# Designing a minibinder for a mycobacterial immunity protein

The target is an Immunity protein 63 domain-containing protein from Mycobacteriaceae.

Target sequence: MGPVLSQHGFAPDGATGDIEFGDLPAWSVFYRREDCKLQVCWSAREGGIDFLLASVDAPNEFGLLNKSKKWQFLLLLSDFDDGLSTPALDAAADVWWQWRRALFEAHFPAAHAALLAHE

Starting binder: NSSPYYARYFPSFYNFIQYLRYVLKMFKRYLRSQGLEDDAELIKKILKDLEEVDENTDIREFLKERFSKSIKEQLRTYRARFLYELVMEQ

Modelled complex:
């Protein structure tokens, strides 16, 4: 994900590693560009990786908790049929990562525009 | 007594509903990948109906009464732990 994020102007902006969500471990990695922030987060309870966007003034906080209410899921900011199919439940990890990368590439332009329009 | 599930995991009703909407959209995508178009359209309707809920809505009952039998069976396979616990557990 790093090279993809760099191509979209994101630079690393910190991480959290000692959080819990539903009494299980969780983490976030934060990225920043001039006009928005991105969070890649995971929780053991929910499994999987999630992408969220926020304005540059958002605090770096775990996105599922989102106490500031400034973090929004990428796929709630962008709502169109991208033609991408969810992988088989037993697919290898790299297939799941390729799918998540494809979702980000498809939806980031629209999600970014939606975020900025409502700030 | 409609609020206990969100208080366990989320600091507010707003955060709970945003996560619920996100998980439902991901579940909809899964249902379509399985060829279950009628179930996916049902989730789409539920997502629209969610726009009108508030803190006084019993979200557990809201989902239970709207989920088809087919959707409930898919929750066992899809492994959407949040959704399964919300709808299928007491």
């Amino acid at each position: 994900m790093g090279p993809v994020l760099s191509q979209h102007g994101f630079a690393p902006d910190g991480a959290t590693g000692d959080i819990e969500f539903g009494d299980l471990p969780a983490w976030s990695v934060f990225y920043r560009r001039e006009d928005c922030k991105l969070q890649v987060c995971w929780s053991a309870r929910e499994g999987g990786i999630d992408f969220l966007l926020a304005s540059v003034d958002a605090p770096n906080e775990f996105g599922l908790l989102n106490k500031s209410k400034k973090w929004q899921f990428l796929l709630l900011l962008s709502d169109f049929d991208d033609g991408l199919s969810t992988p088989a439940l037993d697919a290898a990890a790299d297939v799941w990562w390729q799918w998540r990368r494809a979702l980000f590439e498809a939806h980031f332009p629209a999600a970014h525009a939606a975020l900025l329009a409502h700030e | 007594n409609s609020s206990p599930y969100y208080a366990r995991y989320f600091p507010s009703f707003y955060n709970f509903i945003q996560y619920l909407r996100y998980v439902l959209k991901m579940f909809k995508r899964y249902l379509r990948s399985q060829g279950l178009e009628d179930d996916a359209e049902l989730i789409k309707k539920i997502l629209k109906d969610l726009e009108e809920v508030d803190e006084n809505t019993d979200i557990r009952e809201f989902l239970k009464e709207r989920f088809s039998k087919s959707i409930k069976e898919q929750l066992r396979t899809y492994r959407a732990r949040f959704l399964y616990e919300l709808v299928m557990e007491q």

All structures and binding outcomes here are computer predictions, not laboratory measurements.

## Y9L + R32K

How does Y9L + R32K, in binder helices 1 and 2, compare with the starting design?

Result: The mutant outperforms it in silico and becomes the baseline, the design to beat. Binder Leu9 keeps tyrosine's contacts with target Phe21 and Arg45, though not Gly22. Lys32 forms a salt bridge with target Asp81, where arginine had no lasting partner. Either substitution could be responsible.

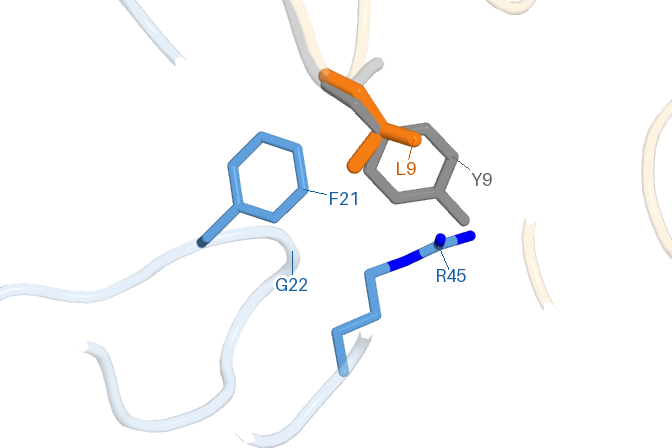
Y9L beside target Phe21, Gly22 and Arg45, with the old side chain gray, the new one orange and target residues blue. Dashes in these pictures mark polar contacts in a single prediction; the text counts only contacts that most of the models share.

## Y14Q + Y22F

What does Y14Q + Y22F do in helix 2?

Result: It underperforms in silico. Binder Gln14 adds a hydrogen bond to target Lys69, but Phe22, lacking tyrosine's hydroxyl, loses the hydrogen bond to target Asp50 and the contact with Leu75. Leaving that carboxylate without its donor may be the cost.

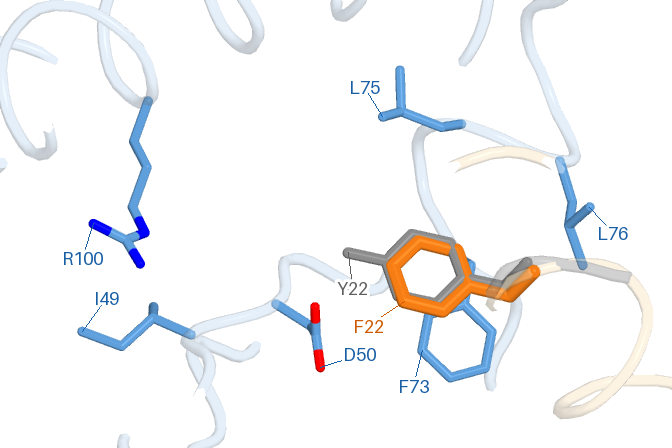
Y22F with target Asp50, Phe73, Leu75 and Leu76.

## N15D + Q18E + Y19F + K25E

How does helix 2 take N15D + Q18E + Y19F + K25E?

Result: This more acidic mutant underperforms by a wide margin in silico. Binder Asp15 pairs with target Lys69, but positions 15, 18 and 19 lose hydrogen bonds to the target's Leu65 backbone, Asn66, Trp71 backbone and Glu46. Binder Glu25 gives up lysine's salt bridge to target Asp79 and sits near Asp81, which probably repels it.

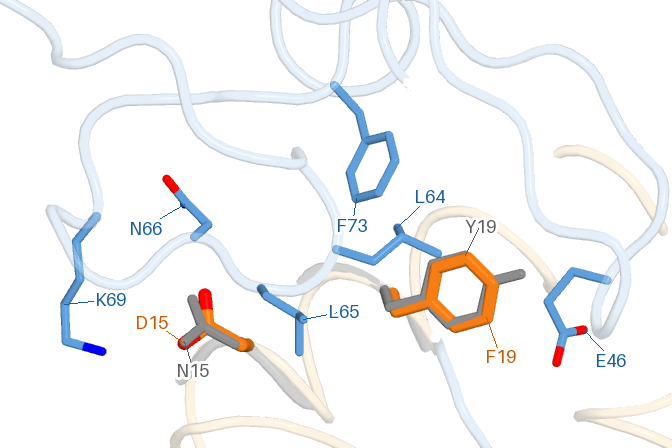
Y19F and N15D with target Glu46, Leu65, Lys69 and Phe73.

## Q18I + Y19A + R21K + Y22M

What follows from Q18I + Y19A + R21K + Y22M, along the same helix?

Result: In silico, the mutant underperforms. Binder Ile18 and Met22 still touch target Phe73, but cannot supply the hydrogen bonds of glutamine and tyrosine. Ala19 is too short to reach target Glu46, Leu64 or Phe73. Lys21, like arginine, rests against target Leu76.

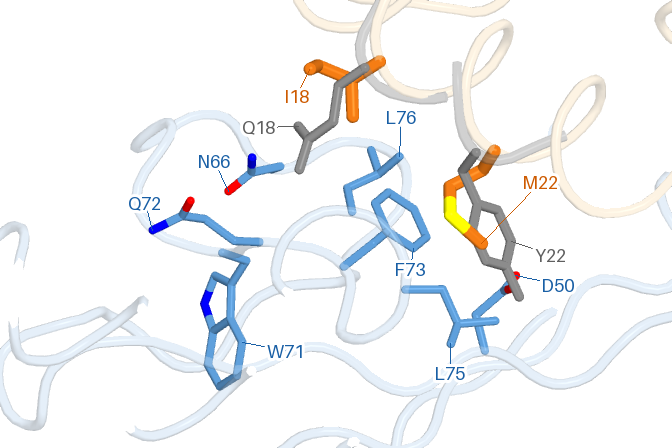
Y22M and Q18I with target Asp50, Asn66, Trp71 and Phe73.

## L9F + Y22W + K32R + S33T

How does L9F + Y22W + K32R + S33T fare?

Result: It underperforms heavily in silico. Binder Trp22 still lies against target Asp50 but offers it no hydrogen bond, and Arg32 drops the bridge to target Asp81. Phe9 trades target Phe21 for Gly22. A new bond from Thr33 to the target's Thr86 backbone apparently cannot compensate.

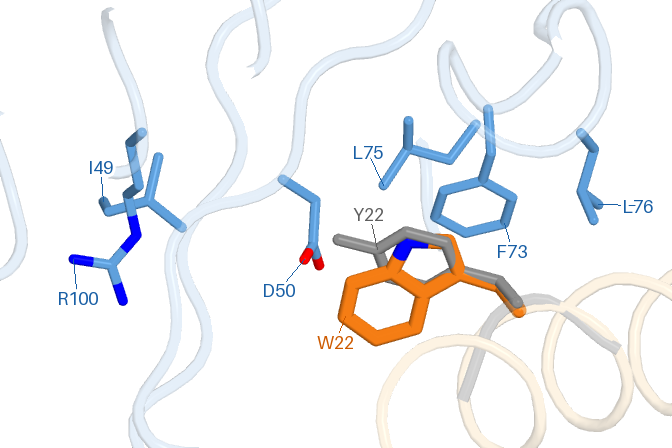
Y22W with target Asp50, Phe73, Leu75 and Leu76.

## Y14F + Q18G + K32H + Y78W

What comes of Y14F + Q18G + K32H + Y78W?

Result: The mutant underperforms the baseline in silico. Binder Gly18 has no side chain to bond with target Asn66 or Trp71, and glycine tends to destabilize helices. His32 loses target Asp81. Phe14 retains target Lys69, while loop residue Trp78, like tyrosine, only grazes target Leu89.

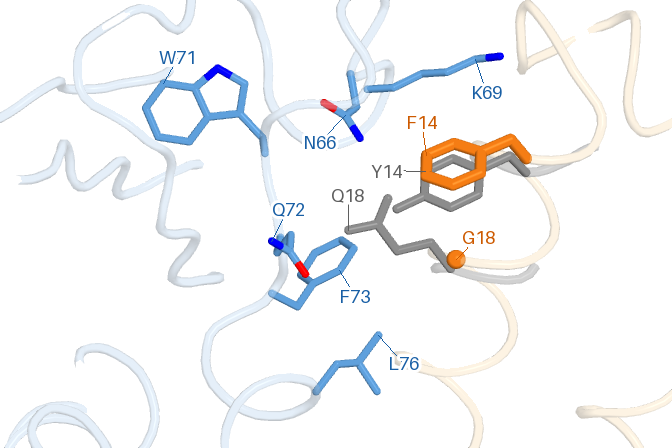
Q18G and Y14F with target Asn66, Lys69, Trp71 and Phe73.

## L9Y + Q18W + M26A + E85R

How does L9Y + Q18W + M26A + E85R compare?

Result: It underperforms in silico. Binder Tyr9 hydrogen-bonds to target Arg45, and Trp18 spreads over target Leu52, Leu64, Asn66 and Phe73 while bonding to Gln72. However, Ala26 loses methionine's contact with target Trp99. In helix 6, Arg85 pairs with target Glu46 but puts positive charge beside Arg45, glutamate's former partner. Added contacts need not improve predicted binding.

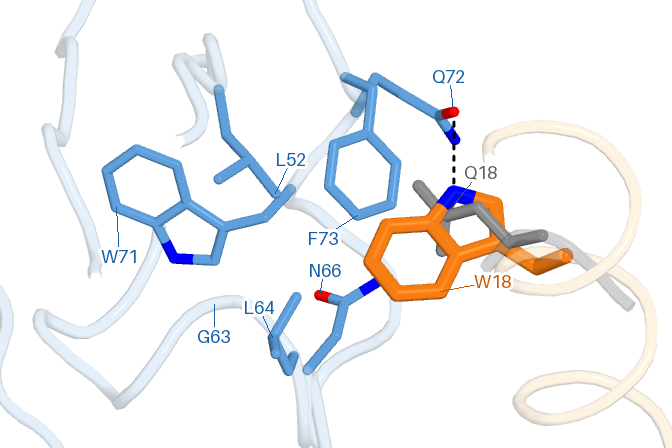
Q18W with target Leu52, Leu64, Asn66, Gln72 and Phe73.

## S33K + E85I

What is the effect of S33K + E85I, in helices 2 and 6?

Result: The pair underperforms sharply in silico. Binder Lys33 keeps serine's contact with target Thr86 and adds a bond to its backbone. Uncharged Ile85 cannot form a salt bridge with target Arg45, which seems the likelier cause.

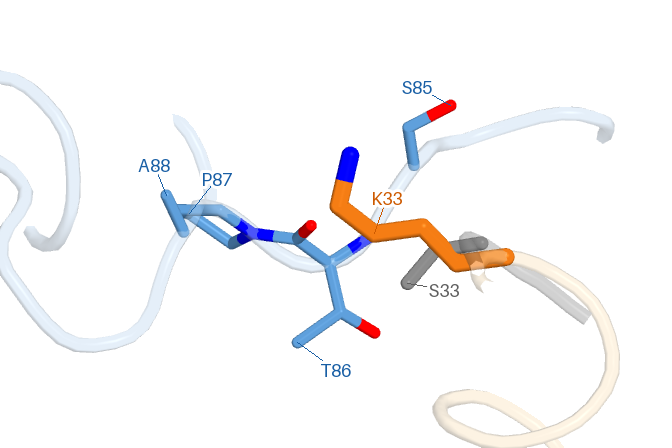
S33K with target Ser85, Thr86 and Pro87.

## Y19F + Y22R + M26F + Y30F

How does Y19F + Y22R + M26F + Y30F change helix 2?

Result: In silico it underperforms. Binder Arg22 forms a salt bridge with target Asp50, but leaves Leu75 and Leu76 and approaches the like-charged Arg100. Phe19 loses its hydrogen bond to target Glu46. Phe26 reaches target Leu75, Trp99 and Arg100, and Phe30 keeps target Leu89.

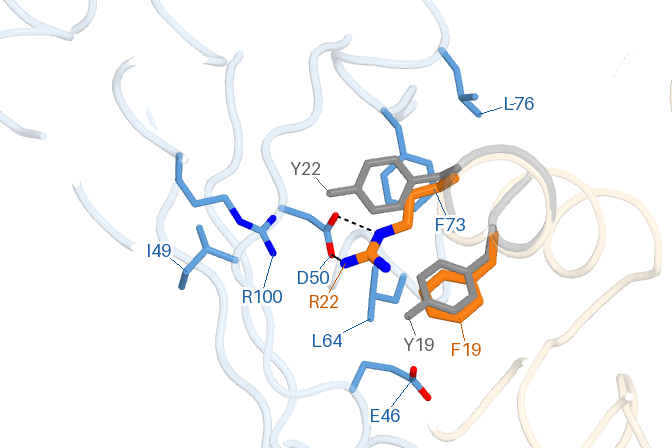
Y22R and Y19F with target Glu46, Asp50, Phe73 and Arg100.

## Y19P + E85D

What happens with Y19P + E85D?

Result: The mutant underperforms badly in silico. Binder Pro19 keeps only target Phe73, losing Glu46 and Leu64, and proline may distort the helix. The shorter Asp85 still pairs with target Arg45, so suspicion falls mainly on the proline.

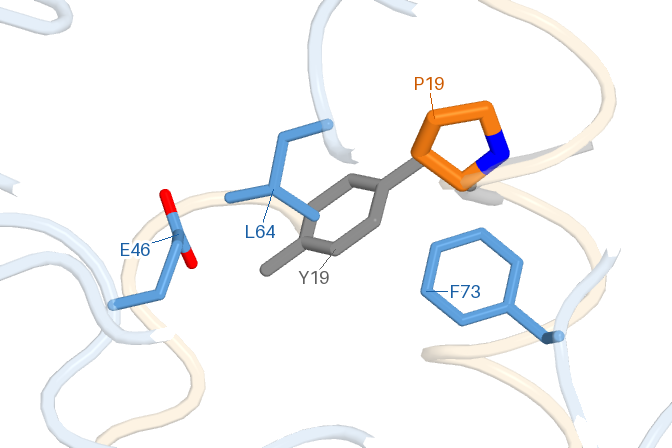
Y19P with target Glu46, Leu64 and Phe73.

## Y30L + F82W

Where does Y30L + F82W leave the design?

Result: It underperforms in silico. Binder Leu30 touches target Thr86 instead of Leu89, and neighboring Arg29 loses its bond to the target's Leu84 backbone. These losses may outweigh the hydrogen bond to target Glu46 that Trp82 adds.

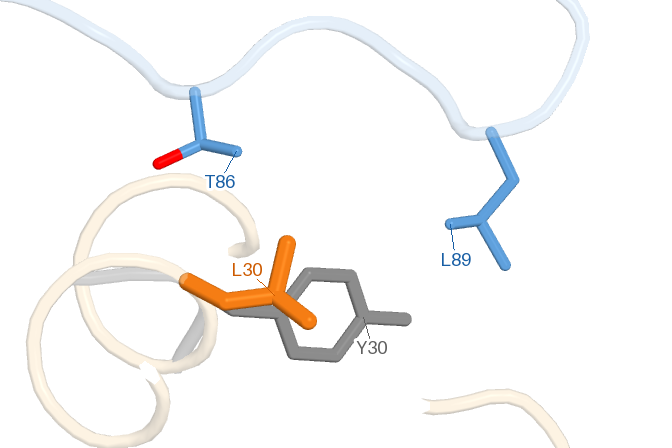
Y30L with target Thr86 and Leu89.

## P11V + Q18V + Y19A + Y78H

How does P11V + Q18V + Y19A + Y78H perform?

Result: This mutant greatly underperforms in silico. Binder Val18 and Ala19 forfeit their predecessors' hydrogen bonds, and alanine again leaves the target's Leu64 and Phe73 without tyrosine's ring. In the loops, Val11 shifts from target Leu65 to Lys67, and His78 stays marginal.

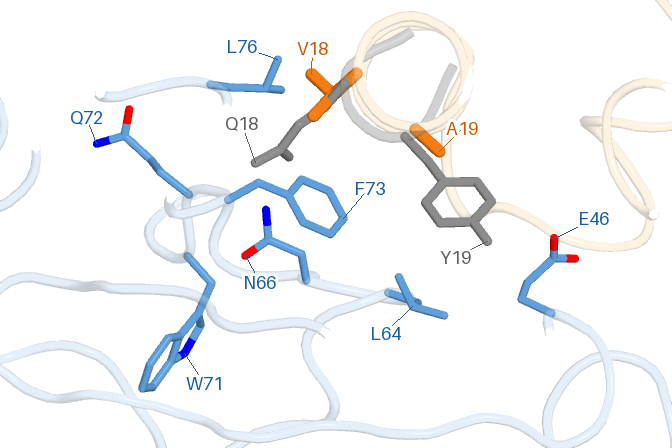
Q18V and Y19A with target Glu46, Leu64, Asn66 and Phe73.

## N15Y + M26T + R29H + Y30Q

What does helix 2 make of N15Y + M26T + R29H + Y30Q?

Result: The mutant underperforms severely in silico. Binder His29, shorter than arginine and mostly neutral, loses the salt bridge to target Asp82 and the bond to the Leu84 backbone. Polar Thr26 and Gln30 lose target Trp99 and Leu89. Tyr15 touches target Asn66 and Lys69 but drops the Leu65 backbone bond.

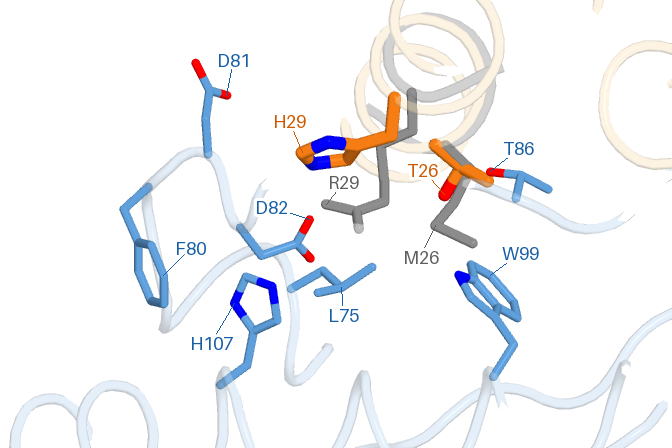
R29H and M26T with target Leu75, Asp82, Trp99 and His107.

## M26L + K72M + R81P + F82M

How does M26L + K72M + R81P + F82M, in helices 2, 5 and 6, fare?

Result: It outperforms in silico and becomes the baseline. Binder Pro81 meets target Glu46 and removes a positive charge from beside target Arg45, while binder Arg79 gains a bond to the Glu46 backbone. Relieved repulsion is a plausible, unisolated explanation. Leu26 touches target Trp99 more lightly than methionine did, Met82 remains peripheral, and Met72 has no lasting partner.

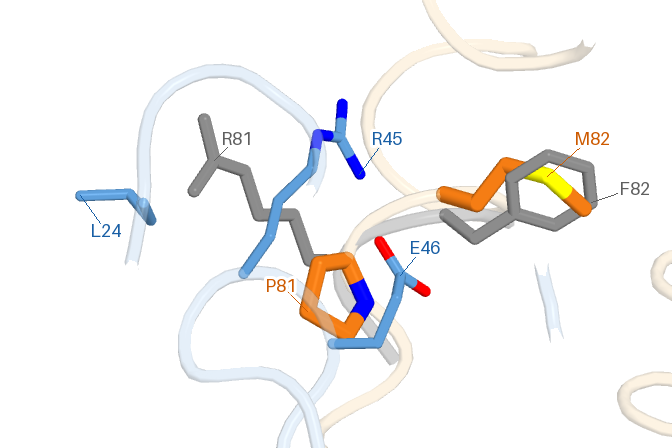
R81P and F82M with target Leu24, Arg45 and Glu46.

## N15T + Y19F + Y22H + K25R

What does N15T + Y19F + Y22H + K25R bring?

Result: It roughly matches the baseline in silico and is not kept. Binder His22 preserves the hydrogen bond to target Asp50. Arg25 retains target Asp79 and adds a bond to the Leu75 backbone. That may offset the bonds Thr15 and Phe19 lose to target Leu65 and Glu46, though Phe19 keeps tyrosine's packing.

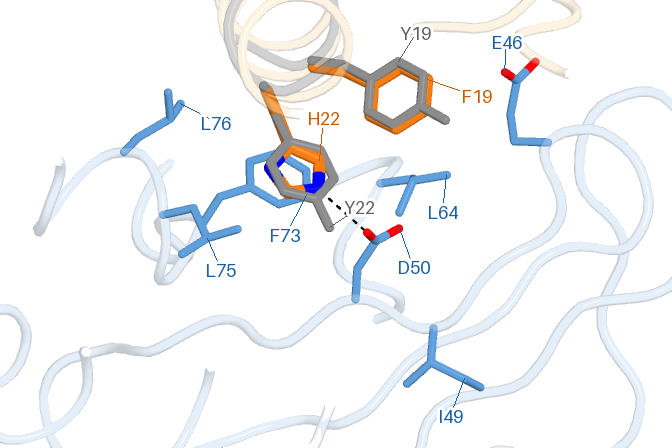
Y22H and Y19F with target Glu46, Asp50, Leu64 and Phe73.

## L26F + S33A + Y78N + E85R

How does L26F + S33A + Y78N + E85R turn out?

Result: In silico it underperforms by a large margin. Binder Phe26 contacts target Leu75, Trp99 and Leu103, while Ala33 and Asn78 replace marginal residues. Arg85 again pairs with target Glu46 but faces the like-charged Arg45, and binder Arg79 and Pro81 lose Glu46. The charge reversal is a likely contributor.

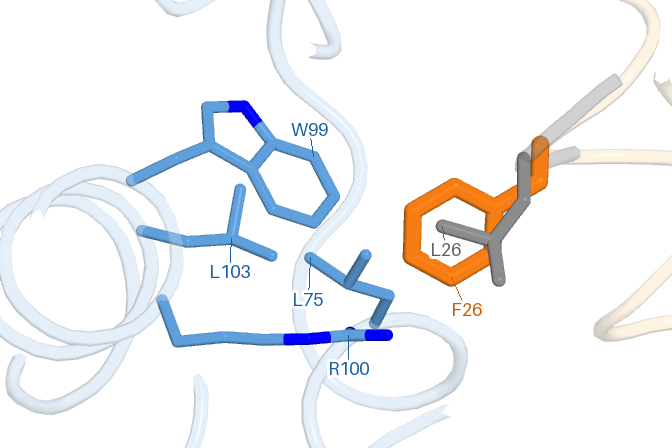
L26F with target Leu75, Trp99, Arg100 and Leu103.

## What does this target want from a binder?

The best design carries Y9L + M26L + R32K + K72M + R81P + F82M and outperforms the starting design in silico.

Final binder: NSSPYYARLFPSFYNFIQYLRYVLKLFKRYLKSQGLEDDAELIKKILKDLEEVDENTDIREFLKERFSKSIMEQLRTYRAPMLYELVMEQ

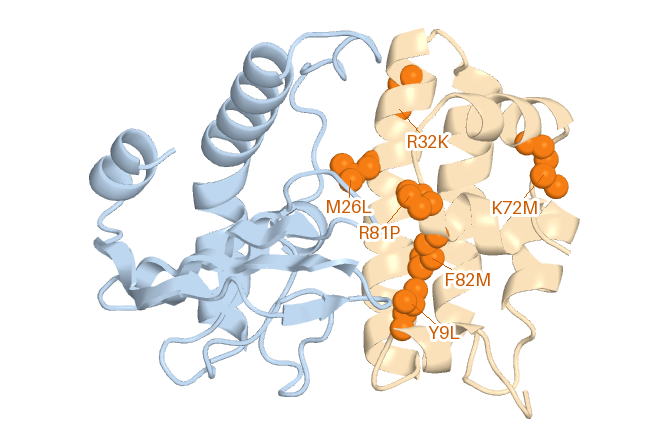
The final complex, with the target pale blue, the binder pale orange and substituted side chains as orange spheres.

Every mutant combines substitutions, so these preferences are inferences. The predictions favor an interface carried by binder helix 2. Position 19 suits an aromatic ring against target Leu64 and Phe73, and position 22 a ring that donates a hydrogen bond to target Asp50. Binder positions 25 and 29 suit positive side chains for target Asp79 and Asp82, and Tyr30 covers target Leu89. Gln18 and Lys32 also seem worth keeping, although neither is among the final model's main contacts.

Around target Arg45, the predictions favor binder Glu85, with Leu9 and Phe10 against target Phe21. They disfavor positive charge at binder positions 81 and 85, alanine or proline at 19, acid at 25, and extra bulk gained at the expense of existing hydrogen bonds and salt bridges.